User: The target is a pyocin activator PrtN family protein from Halorhodospira.

Target sequence: MTSRSPTLLLLMAEHEYRTTLTVEEAGERYWGYTPAHARRLANEGTFPIPAFRAAESRKAPWLVLVSDLAEHLDTCRARAVKEREELRKVSA

Starting nanobody, numbered sequentially along the chain: QVQLQESGGGLVQPGGSLRLSCAASGSISSTDWVGWYRQAPGKQREPVAISLSPDDIVYAEPVKGRFTISRDNAQNKVYLQMNSLKPEDTAVYYCWLNRGILNISSWGQGTQVTVSS

Predicted complex (target, then binder):
């Protein structure tokens, strides 16, 4: 039995318990992207986490799943913790 | 759309156990998210346990190790086993289902859990 970290629950609380966000919303809040930049990355398949549309319409929004965002943030935090520990060893 | 009905709430002493059940009126697929939220008097509703799939589960920190969510997709049921109950667990508990990538939620009407000596 595996249990994920609570990051998902915190993100859902922050975003009114939604399971998806638009790339514009996520891009601005977590990467500082403009809406146009976020959409361009999604169109190019280079948004930092998986982006998808429910329809093939060019007007359909690009979406990300909040569980993928939570995994991404956990990965970023784990990397930062490891780097901080290495810097503290060197500084000591 | 899908209707959810909770049962199994009640009054229990600290340290006791309860098992909540949630019956869904329609199919629960393995890609549906199911969960339990709770709302204590004067507080906002908060997630307690969410199952994104049968093998992908997250618990709120206050309940980790004490509560266990499970689902029976064949019978369209969701469960919450609550052990080592504390007074701060007193709340109305709501069953929740979301179609995941479609972000379509269904809520139960709630069942009261009261933990008091």

Model: The structures described here, and every rise or fall in affinity, are computed estimates rather than measurements.

User: The first trial mutates the binder with Ile57→Arg/Leu102→Trp. Ile57, in CDR2, hydrogen-bonds to the backbones of target Ser3 and Arg4. Leu102, in CDR3, has no steady contact. What happens?

Model: Predicted affinity is higher, and both mutations carry forward. Arg57 keeps the backbone-to-backbone bond with target Arg4 but loses the bond to Ser3, which binder Tyr59 now touches. Trp102 reaches target Ala54. The larger ring may add useful nonpolar contact, though neither mutation can be credited separately.

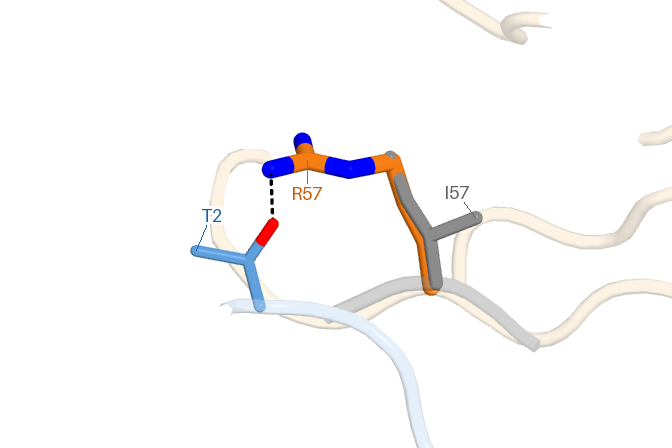
Ile57→Arg near target Thr2, with the old side chain gray, the new one orange and target residues blue. Throughout, dashed lines are the polar contacts of just the one model drawn; the text goes by what most predictions agree on, which may be fewer bonds.

User: Next is Asn103→Ser in CDR3. The asparagine lies against target Arg18 and hydrogen-bonds to Thr19, including its backbone.

Model: Predicted affinity is far lower than for the best design so far, and the variant cannot be placed reliably on the target. Serine may be too short to make the same hydrogen bonds.

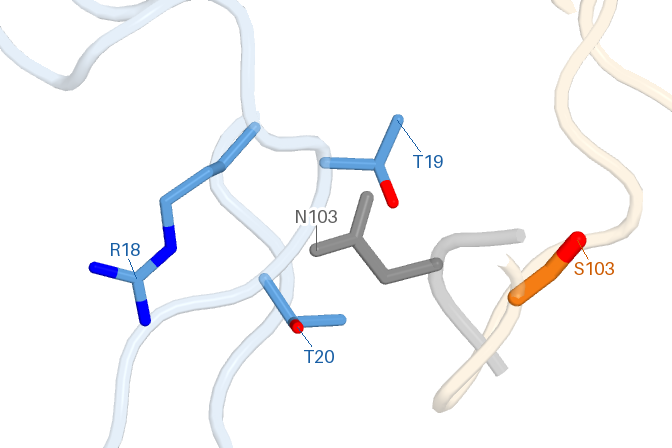
Asn103→Ser with target Arg18, Thr19 and Thr20.

User: What about Leu52→Asn? This CDR2 leucine rests against target Arg4 and the helix residue Leu8.

Model: That gives much lower predicted affinity. Asn52 only grazes target Arg4 and Ser67, and the Leu8 contact is gone. A polar amide is probably a poor substitute for leucine against that nonpolar side chain.

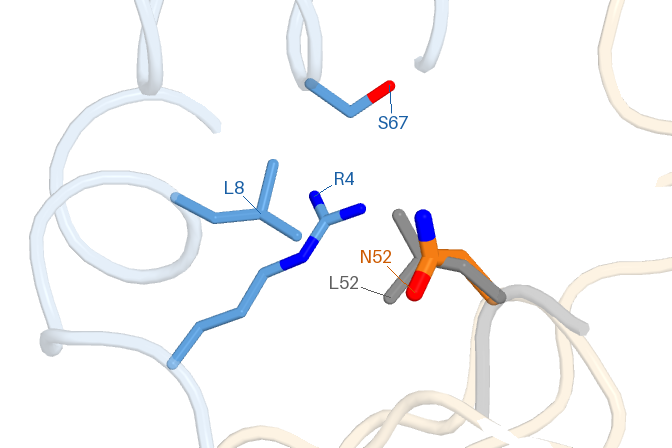
Leu52→Asn with target Arg4, Leu8 and Ser67.

User: Now Asp55→Glu/Gly100→Tyr. Asp55, in CDR2, has no lasting contact, while Gly100, in CDR3, makes a backbone hydrogen bond with target Thr19.

Model: The pair has lower predicted affinity and is dropped. Glu55 also stays clear of the target. Tyr100 keeps the hydrogen bond and lies against target Thr19 and Leu65, while binder Ile101 loses Leu65. The ring may displace its neighbor, but its effect is not separated from that of Glu55.

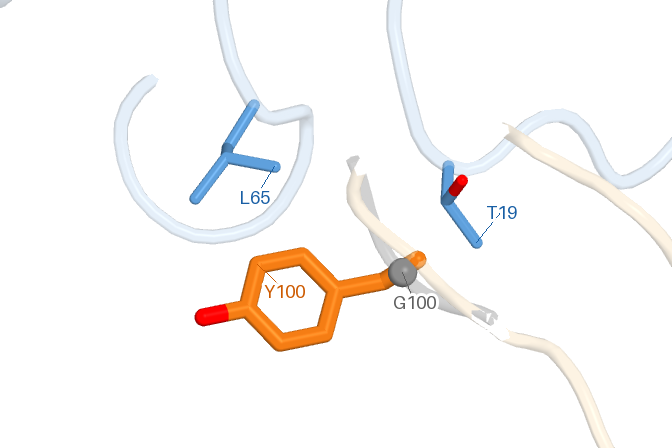
Gly100→Tyr with target Thr19 and Leu65.

User: How does Val58→Glu/Ile101→Gln fare? Val58, in CDR2, touches target Arg4 and Leu9, and Ile101, in CDR3, touches target Phe52 and Leu65.

Model: Predicted affinity is far lower, with no trustworthy model of the complex. Both mutations put polar groups where nonpolar side chains met largely nonpolar partners, so either could be responsible.

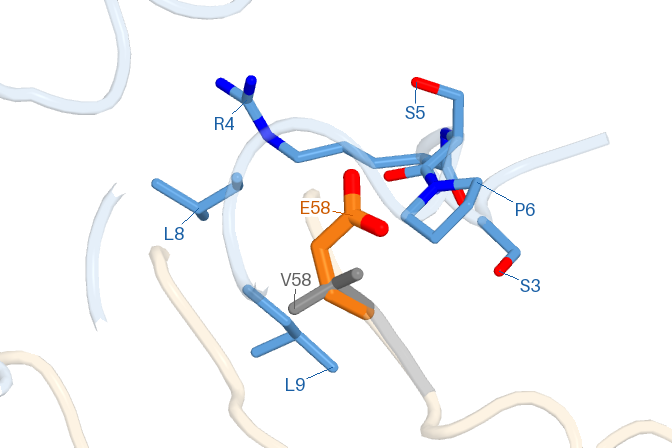
Val58→Glu laid onto the earlier design's pose, with target Ser3 to Pro6, Leu8 and Leu9.

User: The next trial is Pro54→Glu/Gly100→Val. Pro54, in CDR2, makes no steady contact, and Gly100 has its backbone bond to target Thr19.

Model: Predicted affinity is higher, making this the best design so far. Glu54 has no steady partner, and Val100 keeps the backbone bond. Binder Arg57 gains contact with target Ser3, while binder Tyr37, Asn98 and Ile101 lose target Tyr17, Thr19 and Leu65, respectively. These contacts do not explain the gain. Replacing glycine might stiffen CDR3 helpfully, but Glu54 could also contribute.

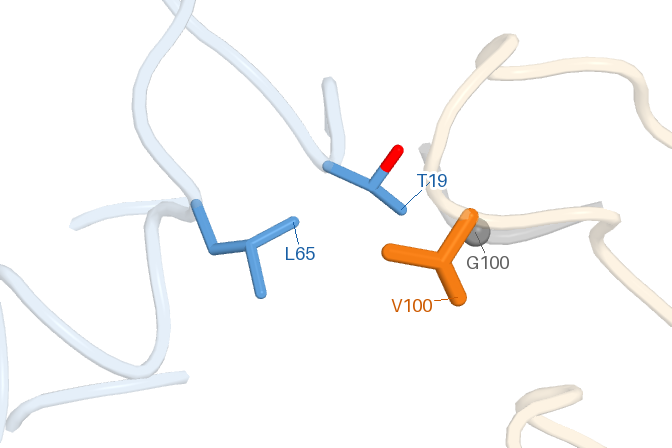
Gly100→Val with target Thr19 and Leu65.

User: And Val100→Leu? The valine's only steady contact is that backbone bond with target Thr19.

Model: Predicted affinity comes out much lower, so valine stays. Leu100 keeps the bond and adds contact with target Thr19 and Leu65. Binder Tyr37 and Asn98 recover their contacts, while Arg57 loses target Ser3. The added contacts make the drop hard to explain, though a longer side chain may shift how the binder sits.

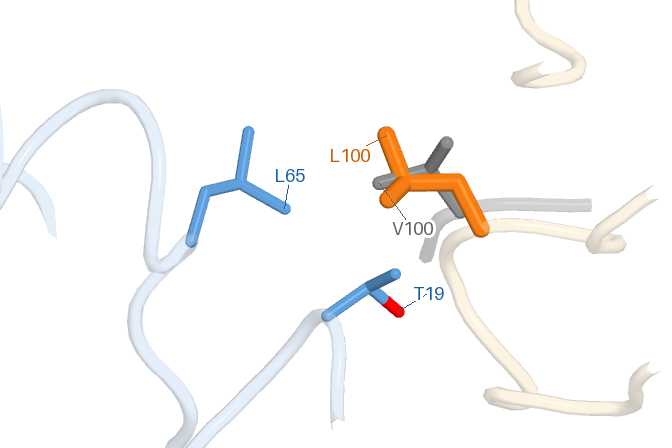
Val100→Leu with target Thr19 and Leu65.

User: Next, in CDR2, is Leu52→Tyr/Tyr59→Asn. Leu52 meets target Arg4 and Leu8, and Tyr59 meets target Ser3.

Model: For this pair, predicted affinity is far lower. Tyr52 touches target Leu8 and Ser67 but not Arg4, and Asn59 only brushes target Leu9. Binder Arg57 also loses target Ser3, and Val58 loses Arg4. Together the mutations seem to loosen CDR2's hold on the target's N-terminal segment.

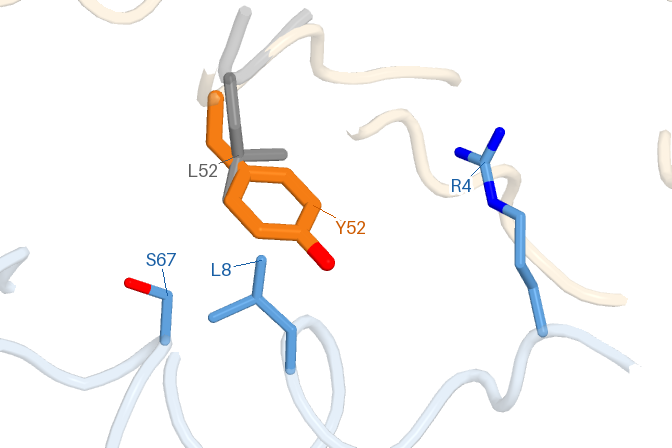
Leu52→Tyr with target Arg4, Leu8 and Ser67.

User: What does Val58→Leu/Val100→Ile do? Val58 sits against target Arg4 and Leu9, and Val100 bonds through its backbone to target Thr19.

Model: It leaves predicted affinity much lower, and the binding arrangement is uncertain. Each side chain stays nonpolar and grows by just one carbon, which suggests that at least one site is sensitive to size or shape.

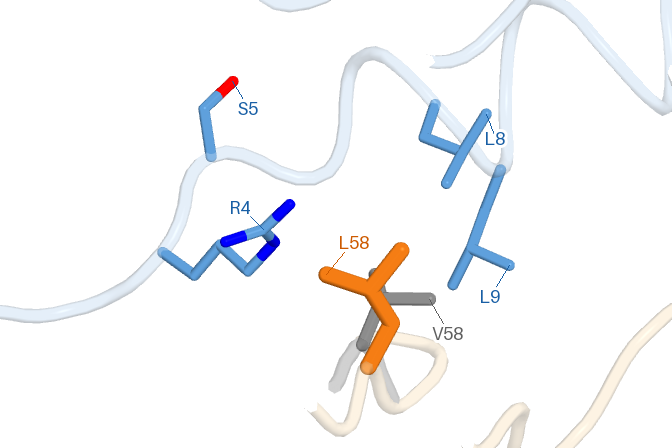
Val58→Leu with target Arg4, Ser5, Leu8 and Leu9.

User: Now Arg57→Leu/Trp102→Leu. Arg57 touches target Ser3 and shares a backbone bond with Arg4. Trp102 at this point only skims target Ala54.

Model: Predicted affinity is lower. Leu57 keeps the backbone bond but loses Ser3, and Leu102 has no steady contact. Binder Tyr37, Trp96 and Asn98 pick up target Tyr17, Met12 and Thr19, respectively, without making up the difference. This roughly reverses the first trial, suggesting that Arg57, Trp102 or both are useful.

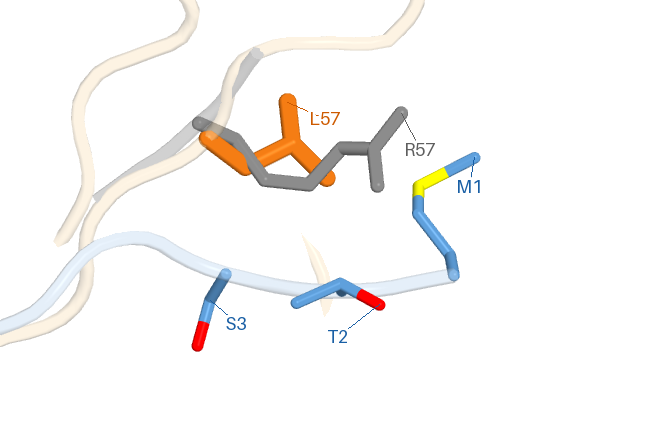
Arg57→Leu with target Met1, Thr2 and Ser3.

User: How about Leu52→Tyr/Val58→Ala? Both original residues touch target Arg4, with Leu52 also reaching Leu8 and Val58 reaching Leu9.

Model: Far lower affinity is predicted, and no dependable pose emerges. Tyrosine may fit poorly beside target Leu8, alanine may leave a gap beside Leu9, or both.

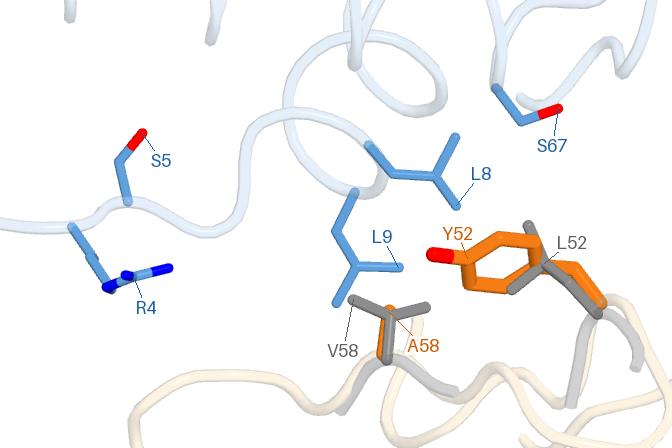
Leu52→Tyr/Val58→Ala with target Arg4, Ser5, Leu8, Leu9 and Ser67.

User: Then comes Arg57→Thr/Val100→Leu. Arg57 has its contact with target Ser3 and backbone bond to Arg4, and Val100 its bond to target Thr19.

Model: Predicted affinity is much lower. Thr57 retains only the backbone bond. Leu100 touches target Thr19 and Leu65 but loses its hydrogen bond, while binder Tyr37, Trp96 and Asn98 gain the same contacts as with Arg57→Leu/Trp102→Leu. Leu100 alone already caused a large drop, so this says little about threonine.

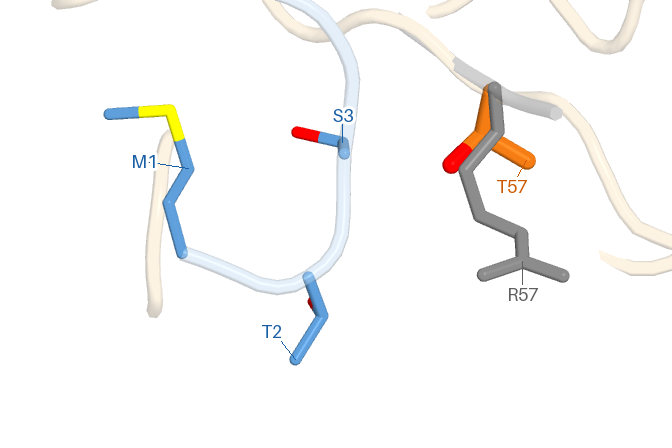
Arg57→Thr with target Met1, Thr2 and Ser3.

User: What about Leu52→Gln, again replacing the leucine that lies against target Arg4 and Leu8?

Model: The variant's predicted affinity is far lower, and its position on the target is unresolved. Glutamine is longer than asparagine yet also fares poorly, which suggests that the site needs leucine's nonpolar character as well as reach.

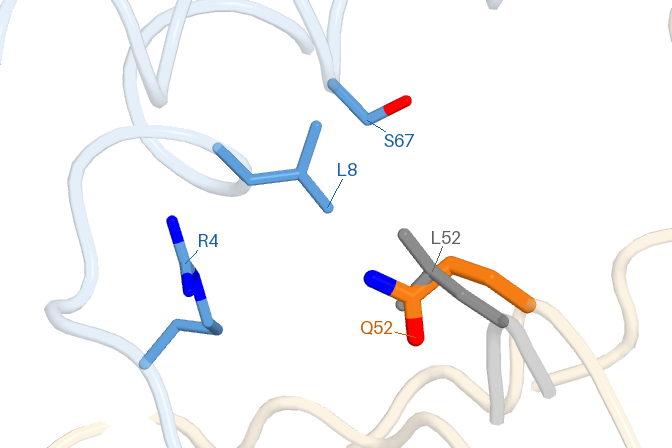
Leu52→Gln with target Arg4, Leu8 and Ser67.

User: Next is Asp56→Tyr/Arg57→His. Asp56, in CDR2, lies against target Arg4 and forms a salt bridge with it. Arg57 touches target Ser3 and bonds to the Arg4 backbone.

Model: Together they give much lower predicted affinity. Tyr56 touches Arg4 without a salt bridge, and His57 only grazes target Met1 and Arg4, losing the backbone bond. Binder Leu52 loses Arg4 and Tyr59 loses Ser3. Binder Lys64 now hydrogen-bonds to the Arg4 backbone, and Tyr37 and Asn98 regain their contacts, but these apparently cannot replace the original hold on Arg4.

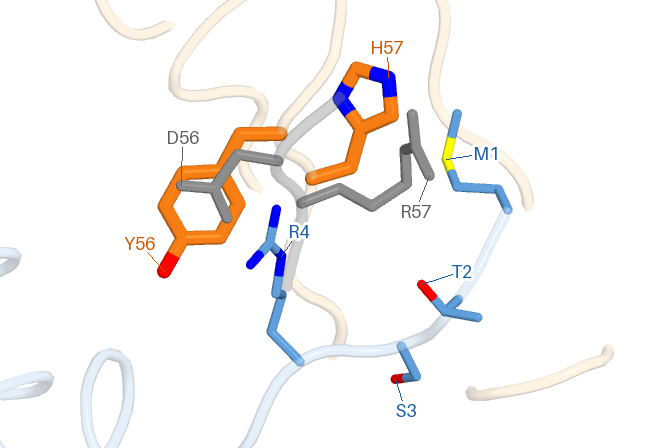
Asp56→Tyr/Arg57→His with target Met1, Thr2, Ser3 and Arg4.

User: And Asp56→Thr alone, at the residue that forms the salt bridge with target Arg4?

Model: Predicted affinity is far lower. Thr56 still touches Arg4, but the salt bridge is gone, binder Arg57 loses target Ser3, and Val58 loses Arg4. Binder Tyr37 gains target Tyr17, and Asn103 regains target Arg18 and the Thr19 backbone. As a lone mutation, this points to the negative charge as important for holding Arg4.

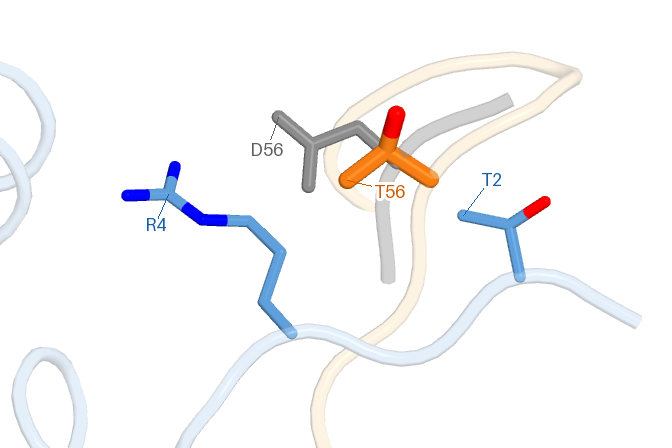
Asp56→Thr with target Thr2 and Arg4.

User: What happens with Arg57→Ser/Val58→Phe? Arg57 engages target Ser3 and the Arg4 backbone, and Val58 meets target Arg4 and Leu9.

Model: Much lower predicted affinity results, with no convincing placement of the binder. Phenylalanine may be too bulky for valine's space, and serine gives up arginine's reach, but the two effects cannot be separated.

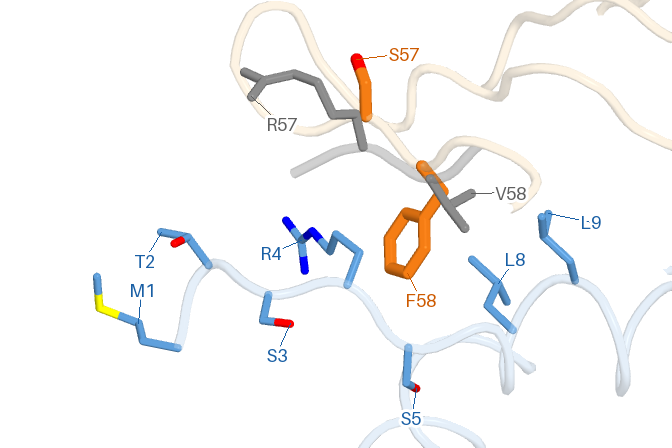
Arg57→Ser/Val58→Phe with target Met1 to Ser5, Leu8 and Leu9.

User: Now Asn103→Asp. In the best design so far, the asparagine's only steady contact is a hydrogen bond to target Thr19.

Model: Predicted affinity is higher, and Asp103 carries forward. It lies against target Arg18 and Thr19, keeps the hydrogen bond and adds one to the Thr19 backbone. Aspartate preserves the reach that serine lacked while accepting hydrogen bonds strongly. Its charge may also suit nearby Arg18, although no salt bridge is modelled.

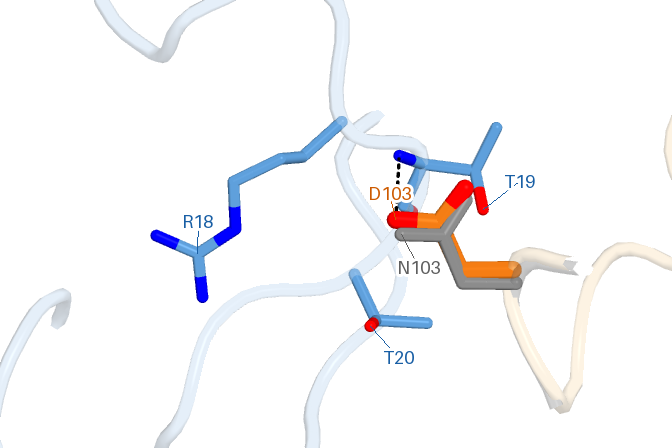
Asn103→Asp with target Arg18, Thr19 and Thr20.

User: How does Trp33→Ser/Val58→Gly do? Trp33, in CDR1, spans target Leu8, Met12, Thr19, Val66 and Ser67, while Val58 touches target Arg4 and Leu9.

Model: Predicted affinity is far lower, and the complex cannot be modelled with confidence. Removing both the broad ring and the valine side chain probably strips away much of the nonpolar interface, though their shares are unknown.

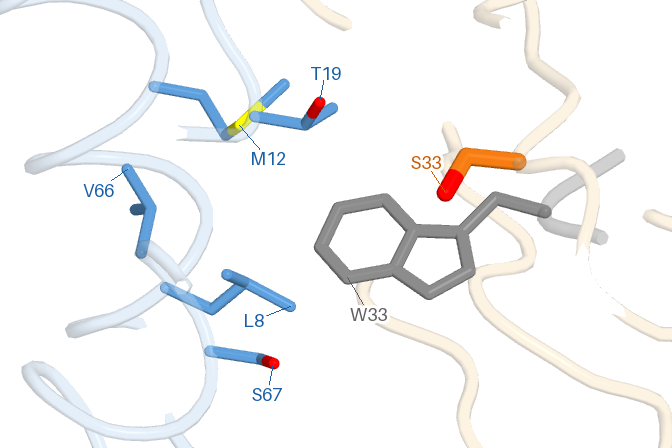
Trp33→Ser with target Leu8, Met12, Thr19, Val66 and Ser67.

User: What about Asp56→Tyr on its own? The aspartate still rests against target Arg4 and forms the salt bridge.

Model: Its predicted affinity is much lower. Tyr56 has no steady contact, binder Leu52 loses target Arg4, and Arg57 loses both target Ser3 and its backbone bond to Arg4. As with threonine, removing the charge seems to unsettle the neighboring contacts too.

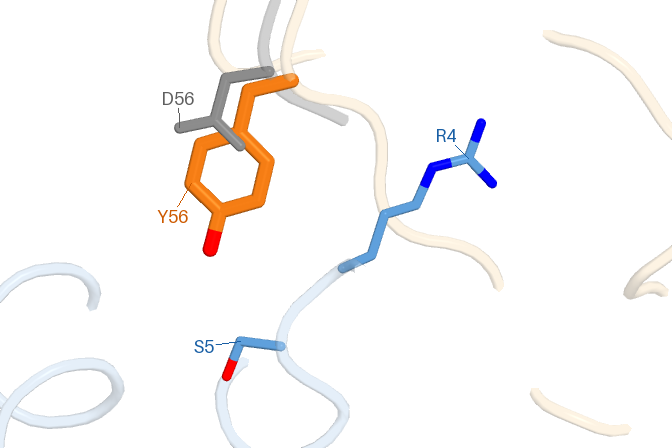
Asp56→Tyr with target Arg4 and Ser5.

User: Which design is best overall?

Model: The one carrying Pro54→Glu/Ile57→Arg/Gly100→Val/Leu102→Trp/Asn103→Asp. Its predicted affinity is far higher than the starting nanobody's, although the modelled interface is only moderately confident.

Final sequence: QVQLQESGGGLVQPGGSLRLSCAASGSISSTDWVGWYRQAPGKQREPVAISLSEDDRVYAEPVKGRFTISRDNAQNKVYLQMNSLKPEDTAVYYCWLNRVIWDISSWGQGTQVTVSS

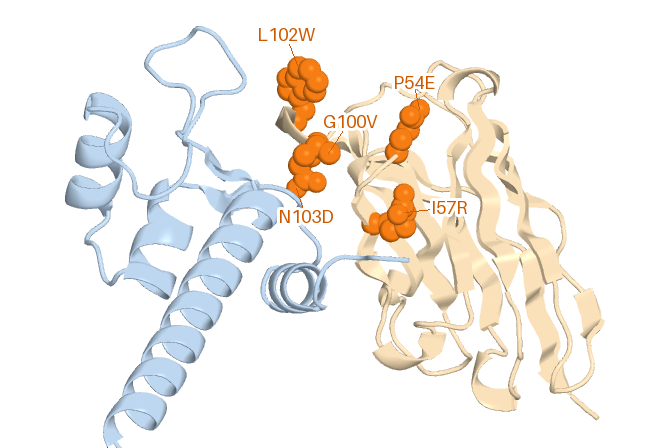
The whole final complex, with the target pale blue, the binder pale orange and side chains that differ from the start as orange spheres.

User: What does this target want from a binder?

Model: The predictions favor a firm CDR2 hold on the target's N-terminal segment. Binder Asp56 supplies a negative charge for target Arg4, and Arg57 pairs with that residue's backbone while it and Tyr59 touch Ser3. Next to these, they favor modest nonpolar side chains, with binder Leu52 against target Leu8 and Val58 against target Leu9.

Binder Trp33 covers the largely nonpolar patch around target Leu8, Met12 and Val66, and framework Tyr37 and Pro47 meet target Tyr17. In CDR3, the predictions favor hydrogen bonds to target Thr19 from Asp103 and the backbone of a compact Val100, with nonpolar Ile101 against target Phe52 and Ala54. Glu54 and Trp102 arrived in favorable pairs but have no steady final contacts, so their roles remain unclear.

The clearest things to avoid, because each alone lowers predicted affinity, are a polar amide at binder position 52, an uncharged residue at 56, leucine at 100 and serine at 103. Replacing Trp33, Val58 or Ile101 also looks risky, though these changed only alongside other mutations.